The binder covers a surface of β-strands and one adjoining loop on the sigma 54 modulation protein / S30EA ribosomal protein from Planctomycetota. On this face, arginines and glutamates lie beside hydrophobic side chains. The binder is a nanobody (VHH) of 116 residues. All structures and binding changes described here are computational predictions, not experimental observations.

Target sequence: MAISVHARGIRMTESLKSWVETKLESAVSRLGHRGQSVRVLLFDENGPNRGGEDKACRVVVRMARNETLVVEDKDVHIHALVDRVCDRIALAIDRRAERRRAHR

Starting binder sequence: QVQLVESGGGLVQPRGSLRLSCAASGFIEDIFGVSWYRQAPGKEREMVSTIRIASDSTNYSDSVKGRFTISRDNAKNTVYLHMNSLKPEDTAVYYCNAYGFDDDPWGQGTQVTVSS

The predicted pose of the binder on its target:
Amino acid sequence: MAISVHARGIRMTESLKSWVETKLESAVSRLGHRGQSVRVLLFDENGPNRGGEDKACRVVVRMARNETLVVEDKDVHIHALVDRVCDRIALAIDRRAERRRAHR
Amino acid sequence: QVQLVESGGGLVQPRGSLRLSCAASGFIEDIFGVSWYRQAPGKEREMVSTIRIASDSTNYSDSVKGRFTISRDNAKNTVYLHMNSLKPEDTAVYYCNAYGFDDDPWGQGTQVTVSS
Repeated sequence: MAISVHARGIRMTESLKSWVETKLESAVSRLGHRGQSVRVLLFDENGPNRGGEDKACRVVVRMARNETLVVEDKDVHIHALVDRVCDRIALAIDRRAERRRAHR
Repeated sequence: QVQLVESGGGLVQPRGSLRLSCAASGFIEDIFGVSWYRQAPGKEREMVSTIRIASDSTNYSDSVKGRFTISRDNAKNTVYLHMNSLKPEDTAVYYCNAYGFDDDPWGQGTQVTVSS
């Protein structure tokens, strides 16, 4: 599964990029072979701002059968933002799996 | 890739109205915002309005605030610019621009002419 991380208006260090990739790999791990790609954008909605209050994260997960999951959130803190987005992705994946079992 | 096509331009009298459309196709999930820009002959391109796809948050330049409204139709993957109370200074080529992960593609533009 290919994971790509992009930034607009946020400084992307190699350590931040690697950390984000690791968090996303864990969050989507339950997809197994059903996962095709994960695209992550980190951006600052209000441009350069010392407080960083409008940092945002959008993730697009493409899966088998042309299924797409999109999660977006914002926070003042980039690591908390990414953690929360990853939690929401993992939960959304679990809910989709539960719905498939419930429709037997 | 994402492709954008504008339509709805034309010739209109002062105080008239037009609705411009920006239809998106391709990998539309990669877009998180769409903007309308305009460029009059001999002038720099300027932002008119923008909309965030996920939140429907909107922004307007001061020159159009109160007269123009940006909206979207998710079912048609189309963003609209509703232009009211048109003035001769609104005469320009109007472009839509998408932004997201990759290239920020532009449409080909649609001419709006407000007669004097």

The covered surface comprises target strand residues H6, R8, R39, V40, L41, F43, R58, V60, R62, T68, V70 and E72, and loop residue E45. Residues are numbered sequentially along each chain, not by an antibody scheme. All mutations are in the binder's complementarity-determining loops (CDRs). Each design is made from, and compared with, the parent sequence, meaning the best design so far. The starting binder has no reliably modelled position on the target.

## Design 1: F101E

F101E replaces an aromatic residue in CDR3 with an acidic one; no contacts can be assigned to the original phenylalanine. When binding to the target is assessed, the variant is predicted to bind less strongly than the parent sequence. Its placement is also uncertain, so contacts cannot explain the decline, and the mutation is dropped.

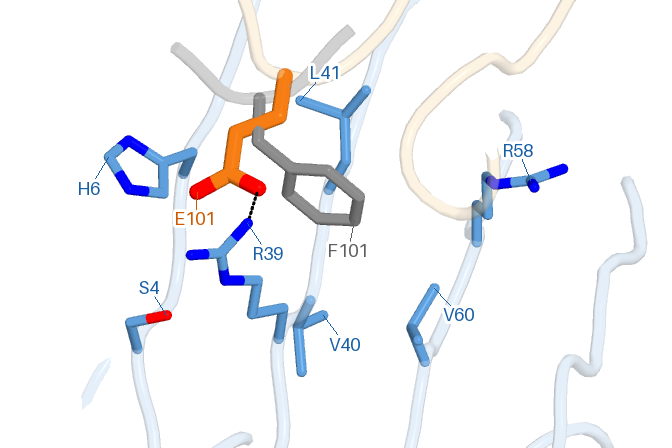
F101E near target H6, R39, V40, L41, R58 and V60, with the old side chain in gray, the new one in orange and target residues in blue. Throughout, dashed lines are the polar contacts of just the one model drawn; the text counts only contacts that most of the models share.

## Design 2: D30K and I31L

In CDR1, D30K reverses a charge and I31L moves the branch point of a hydrophobic side chain. Neither original residue has known contacts. After these mutations, the binder is expected to hold the target more loosely than the parent sequence does. No dependable binding mode emerges. Lysine may be poorly suited to an arginine-rich surface, but its effect cannot be separated from that of leucine.

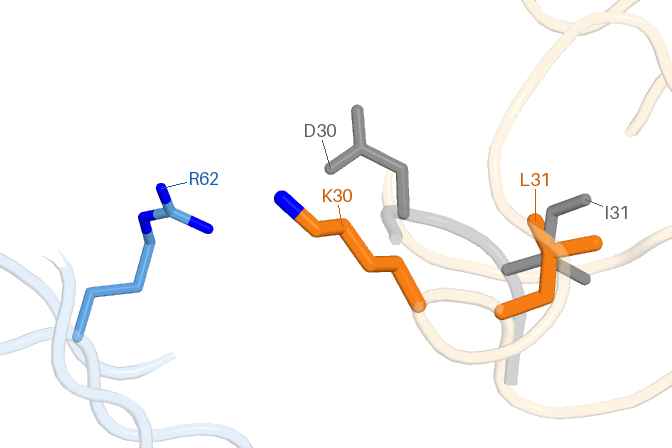
D30K and I31L with target R62, the old binder laid onto the new pose.

## Design 3: D30T and G100F

D30T removes a charge from CDR1, and G100F adds a large ring to CDR3, again at positions with no established contacts. The predicted affinity declines from that of the parent sequence. The complex remains poorly defined and offers no structural explanation, and the starting sequence stays the parent.

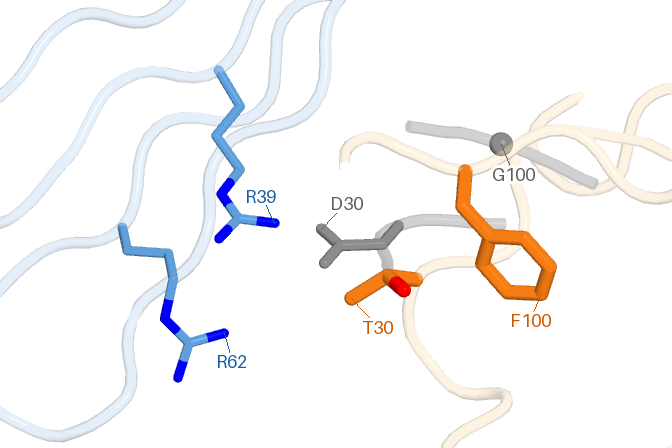
D30T and G100F, with target R39 and R62.

## Design 4: G100V

G100V replaces the same CDR3 glycine, whose contacts are unknown, with a small β-branched residue. With this mutation, the binder is predicted to bind better. The complex can now be modelled with confidence, and the backbone of binder V100 forms a hydrogen bond to target R8. Because this contact is through the main chain, valine may help by restraining a flexible loop. Phenylalanine might do likewise, but in design 3 it is accompanied by D30T. G100V enters the parent sequence.

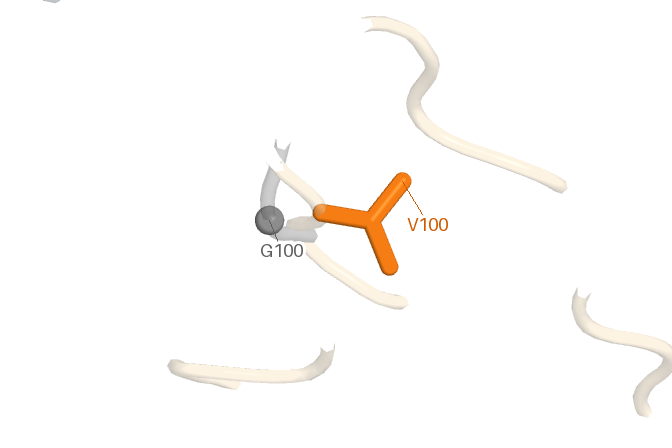
G100V, with no target residue close enough to be drawn.

## Design 5: D103E

D103E lengthens an acidic CDR3 side chain that only grazes target R8. The binder bearing it is predicted to engage the target about as tightly as the parent sequence does. Glutamate makes equally marginal contact with R8, which suggests that neither side chain contributes much. The parent is unchanged.

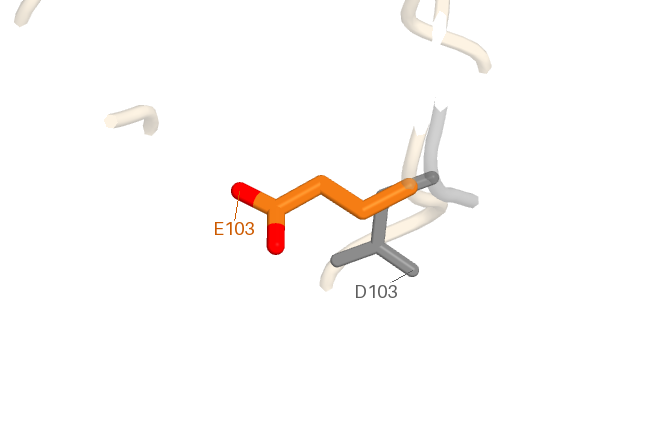
D103E, with no target residue near enough to appear.

## Design 6: F27W, F101Q and D104N

F27W enlarges a CDR1 ring that rests against target R62. F101Q replaces a CDR3 ring lying among target H6, R39, V40, L41, R58 and V60, and D104N neutralizes an aspartate that forms a salt bridge with target R8. Computed binding is far worse than that of the parent sequence, and the binder loses its defined position. Removal of the broadly contacting F101 ring is a plausible cause, consistent with design 1, although no mutation is isolated here.

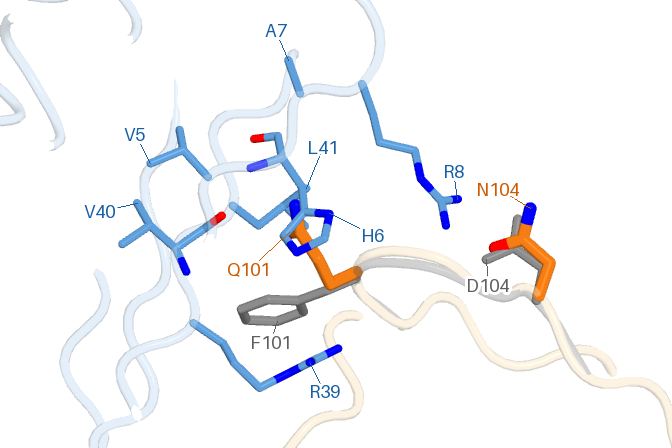
F101Q and D104N near target H6, R8, R39, V40 and L41, the variant laid onto the earlier design's pose.

## Design 7: F32L and D104G

F32L replaces a CDR1 ring that sits against target L41 and F43, while D104G removes the side chain that pairs with target R8. The variant is predicted to bind far less strongly than the parent sequence. It cannot be placed reliably on the target. Leucine may fit the hydrophobic patch poorly, or glycine may cost a polar contact and loosen CDR3. Neither mutation is kept.

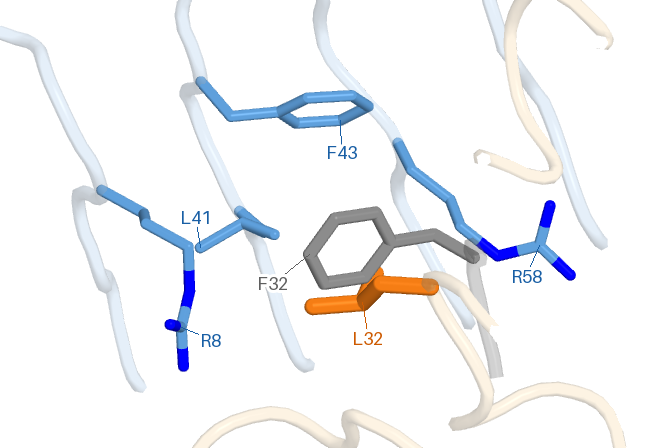
F32L with target R8, L41, F43 and R58.

## Design 8: I31E, R52K and V100D

I31E adds a charge at a position that just reaches target R58. R52K shortens a CDR2 residue at the fringe of target F43, D44 and E45, and V100D replaces the valine whose backbone bonds to target R8. The modelled hold on the target is much looser than that of the parent sequence, and the binding mode is again undefined. Aspartate may undo the loop conformation favored by valine, but the other mutations could also be responsible.

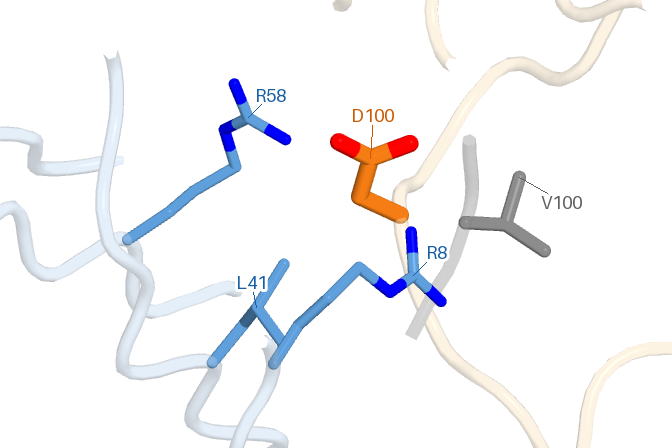
V100D with target R8, L41 and R58.

## Design 9: D30E and F32V

D30E extends an aspartate that forms salt bridges with target R39 and R62. F32V shrinks the side chain contacting target L41 and F43. The predicted affinity shows a large improvement over the parent sequence.

Binder E30 keeps the salt bridges and also lies against R39, while V32 contacts target F43 and R58. In CDR3, Y99 now rests on target R8, and the D103 backbone forms a hydrogen bond to it. A longer acid and a smaller hydrophobic residue may together let both loops seat more closely. Individual credit cannot be assigned, and both mutations are carried forward.

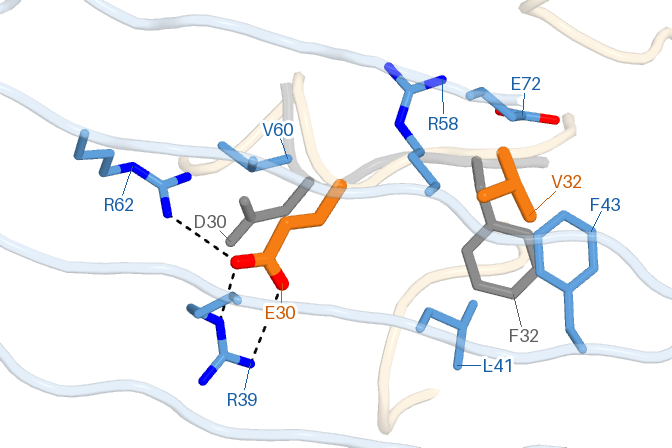
F32V and D30E amid target R39, L41, F43, R58, V60 and R62.

## Design 10: G33R and Y99F

G33R adds a long basic side chain at a CDR1 position with no persistent target contact. Y99F removes the hydroxyl from a ring lying against target R8 and F43. With both, the binder is expected to bind better than the parent sequence.

Binder F99 retains these contacts and adds target L41, while V32 loses contact with target R58. The less polar ring may suit the hydrophobic patch better. R33 still makes no lasting contact, so any contribution from it is probably indirect. Both mutations join the parent sequence.

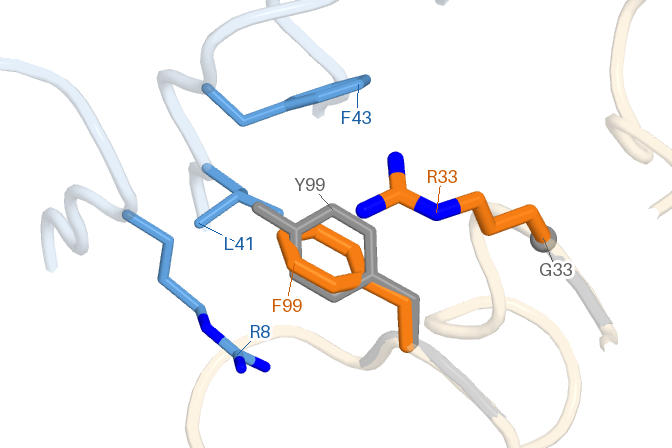
Y99F and G33R with target R8, L41 and F43.

## Design 11: E30Y and R52S

E30Y replaces the glutamate paired with target R39 and R62. R52S truncates an arginine that now lies against target F43 and E45 and forms salt bridges with target E45 and E72. This binder is predicted to engage the target far less tightly than the parent sequence does.

Binder Y30 contacts R39 and target V60 and forms a hydrogen bond to R62, which binder F27 also touches. S52 scarcely reaches E45. The new contacts apparently cannot compensate for the loss of charge pairing in both loops, and the design is set aside.

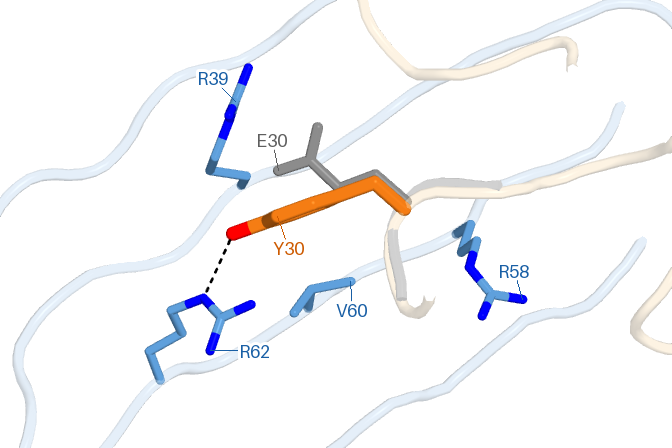
E30Y with target R39, R58, V60 and R62.

## Design 12: D103E and D104N

D103E alters a residue whose backbone bonds to target R8, and D104N neutralizes the aspartate that forms a salt bridge with the same arginine. Predicted binding is on par with that of the parent sequence, which is retained. The backbone bond persists, and binder N104 forms a hydrogen bond to R8. A neutral polar group thus appears sufficient at position 104, making D104N a less likely cause of the decline in design 6.

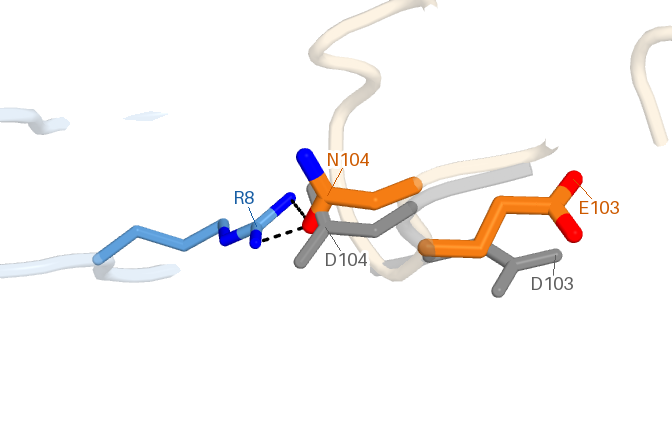
D103E and D104N with target R8.

## Design 13: I31Y and R52Y

I31Y enlarges a residue in marginal contact with target R58. R52Y replaces the arginine that lies on target F43 and pairs with target E45 and E72. The variant is computed to bind far less strongly than the parent sequence and has no well-defined placement. Tyrosine cannot form the salt bridges of R52, and either new ring may also crowd the interface. Neither is kept.

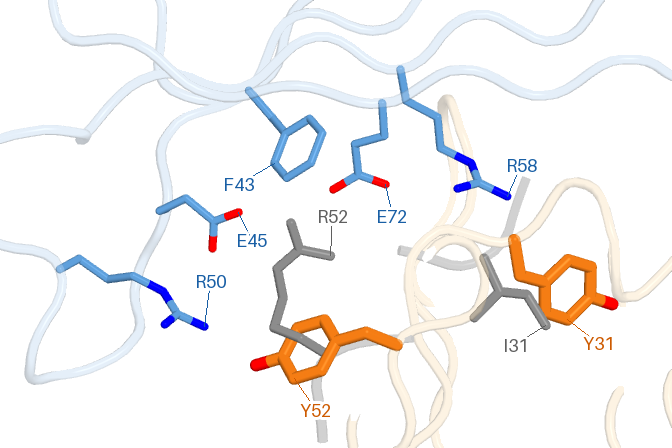
R52Y and I31Y with target F43, E45, R50, R58 and E72.

## Design 14: F99I and V100R

F99I replaces the ring contacting target R8, L41 and F43, and V100R changes the residue whose backbone bonds to R8. After these mutations, the binder is predicted to hold the target about as tightly as the parent sequence does.

Binder I99 contacts only R8, and R100 preserves the backbone bond, showing that this bond does not require valine. In CDR1, F27 gains contact with target V60 and R62, and V32 with L41, while E29 and E30 lose their salt bridges to R62. These gains and losses may offset each other. The parent is unchanged.

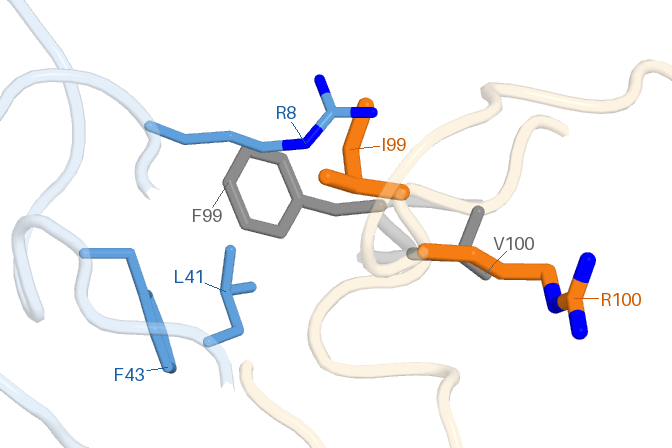
F99I and V100R with target R8, L41 and F43.

## Design 15: S55D, D103G and D104S

S55D adds an acid at a CDR2 position with no stable target contact. D103G and D104S remove the acids that bind target R8 through a backbone hydrogen bond and a salt bridge, respectively. The predicted affinity improves over that of the parent sequence.

Binder G103 keeps the backbone bond, S104 forms a hydrogen bond to R8, and D55 remains without a steady partner. Binder R52 loses its contacts with target F43 and E72, and binder D102 no longer touches target H6. The contacts do not explain the gain, though smaller, neutral residues may relieve strain or repulsion within the acidic CDR3. All three mutations are carried forward.

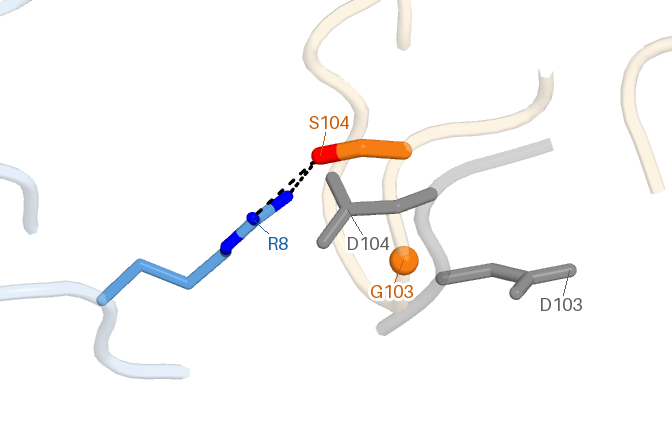
D103G and D104S with target R8.

## Design 16: E29R, I31L and R52N

E29R reverses the charge of a CDR1 residue that forms a salt bridge with target R62, bonds to target R58 through its backbone, and lies against target V60, T68 and V70. I31L alters a residue that only brushes R58, and R52N removes the charge paired with target E45. Together, they are predicted to make binding worse.

Binder R29 keeps the backbone bond and the V60 and V70 contacts and forms a hydrogen bond to T68, but no longer pairs with R62. L31 stays peripheral, and N52 hardly meets E45. A new salt bridge between binder D55 and target K74 apparently does not make up for the lost ones, and the parent is retained.

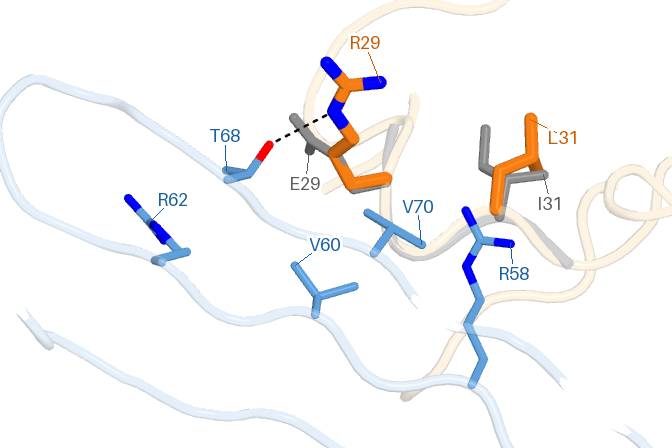
E29R and I31L with target R58, V60, R62, T68 and V70.

## Design 17: E30Y

E30Y, alone this time, replaces the glutamate that lies against target R39 and forms salt bridges with R39 and R62. The binder bearing it is predicted to engage the target less tightly than the parent sequence does.

As in design 11, binder Y30 contacts R39 and target V60 and forms a hydrogen bond to R62, which binder F27 also touches. The isolated mutation suggests that an acid suits these arginines better than an aromatic ring. The larger decline in design 11 may reflect R52S, although the parents differ.

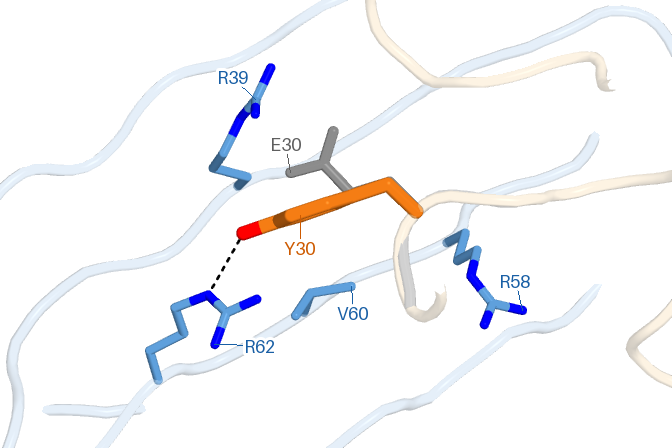
E30Y alongside target R39, R58, V60 and R62.

## Overall best design

Design 15 is the best overall, with a confidently modelled interface and far better predicted binding than the starting sequence. It carries D30E, F32V, G33R, S55D, Y99F, G100V, D103G and D104S.

Final binder sequence: QVQLVESGGGLVQPRGSLRLSCAASGFIEEIVRVSWYRQAPGKEREMVSTIRIADDSTNYSDSVKGRFTISRDNAKNTVYLHMNSLKPEDTAVYYCNAFVFDGSPWGQGTQVTVSS

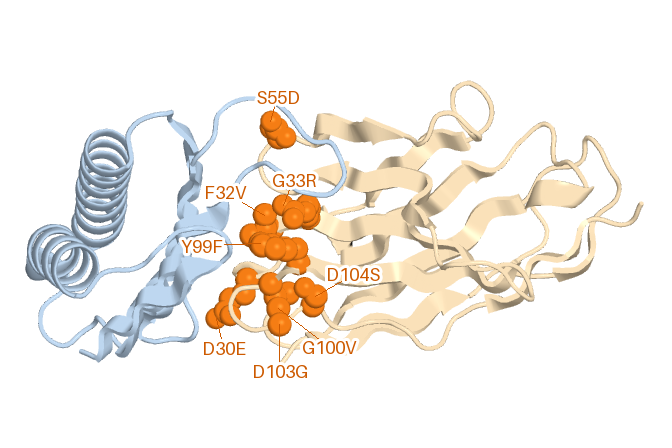
The whole final complex, with the target in pale blue, the binder in pale orange and side chains that differ from the start as orange spheres.

## What the target favors

The predictions favor charge pairing around a hydrophobic center. Acids at binder positions 29 and 30 suit target R62, with E30 also pairing with target R39 and E29 lying over target V60, T68 and V70. In CDR2, arginine at 52 pairs with target E45, while A54 rests against target E72.

At the center, they favor phenylalanine at binder position 101 against target R39, V40, L41 and R58. Target F43 is covered by a small hydrophobic residue at 32 and a nonpolar one at 99, where phenylalanine serves and isoleucine is tolerated alongside V100R. Target R8 is held by the backbone at 100 and 103 and by a hydrogen bond from 104. Valine is preferred to glycine at 100, and neither 103 nor 104 needs a charge in the later designs.

The predictions argue against polar replacements for binder F101, loss of the acid at 30, and replacement of R52. The case for R52 is less direct, since every design that changes it has weaker predicted binding but also carries other mutations.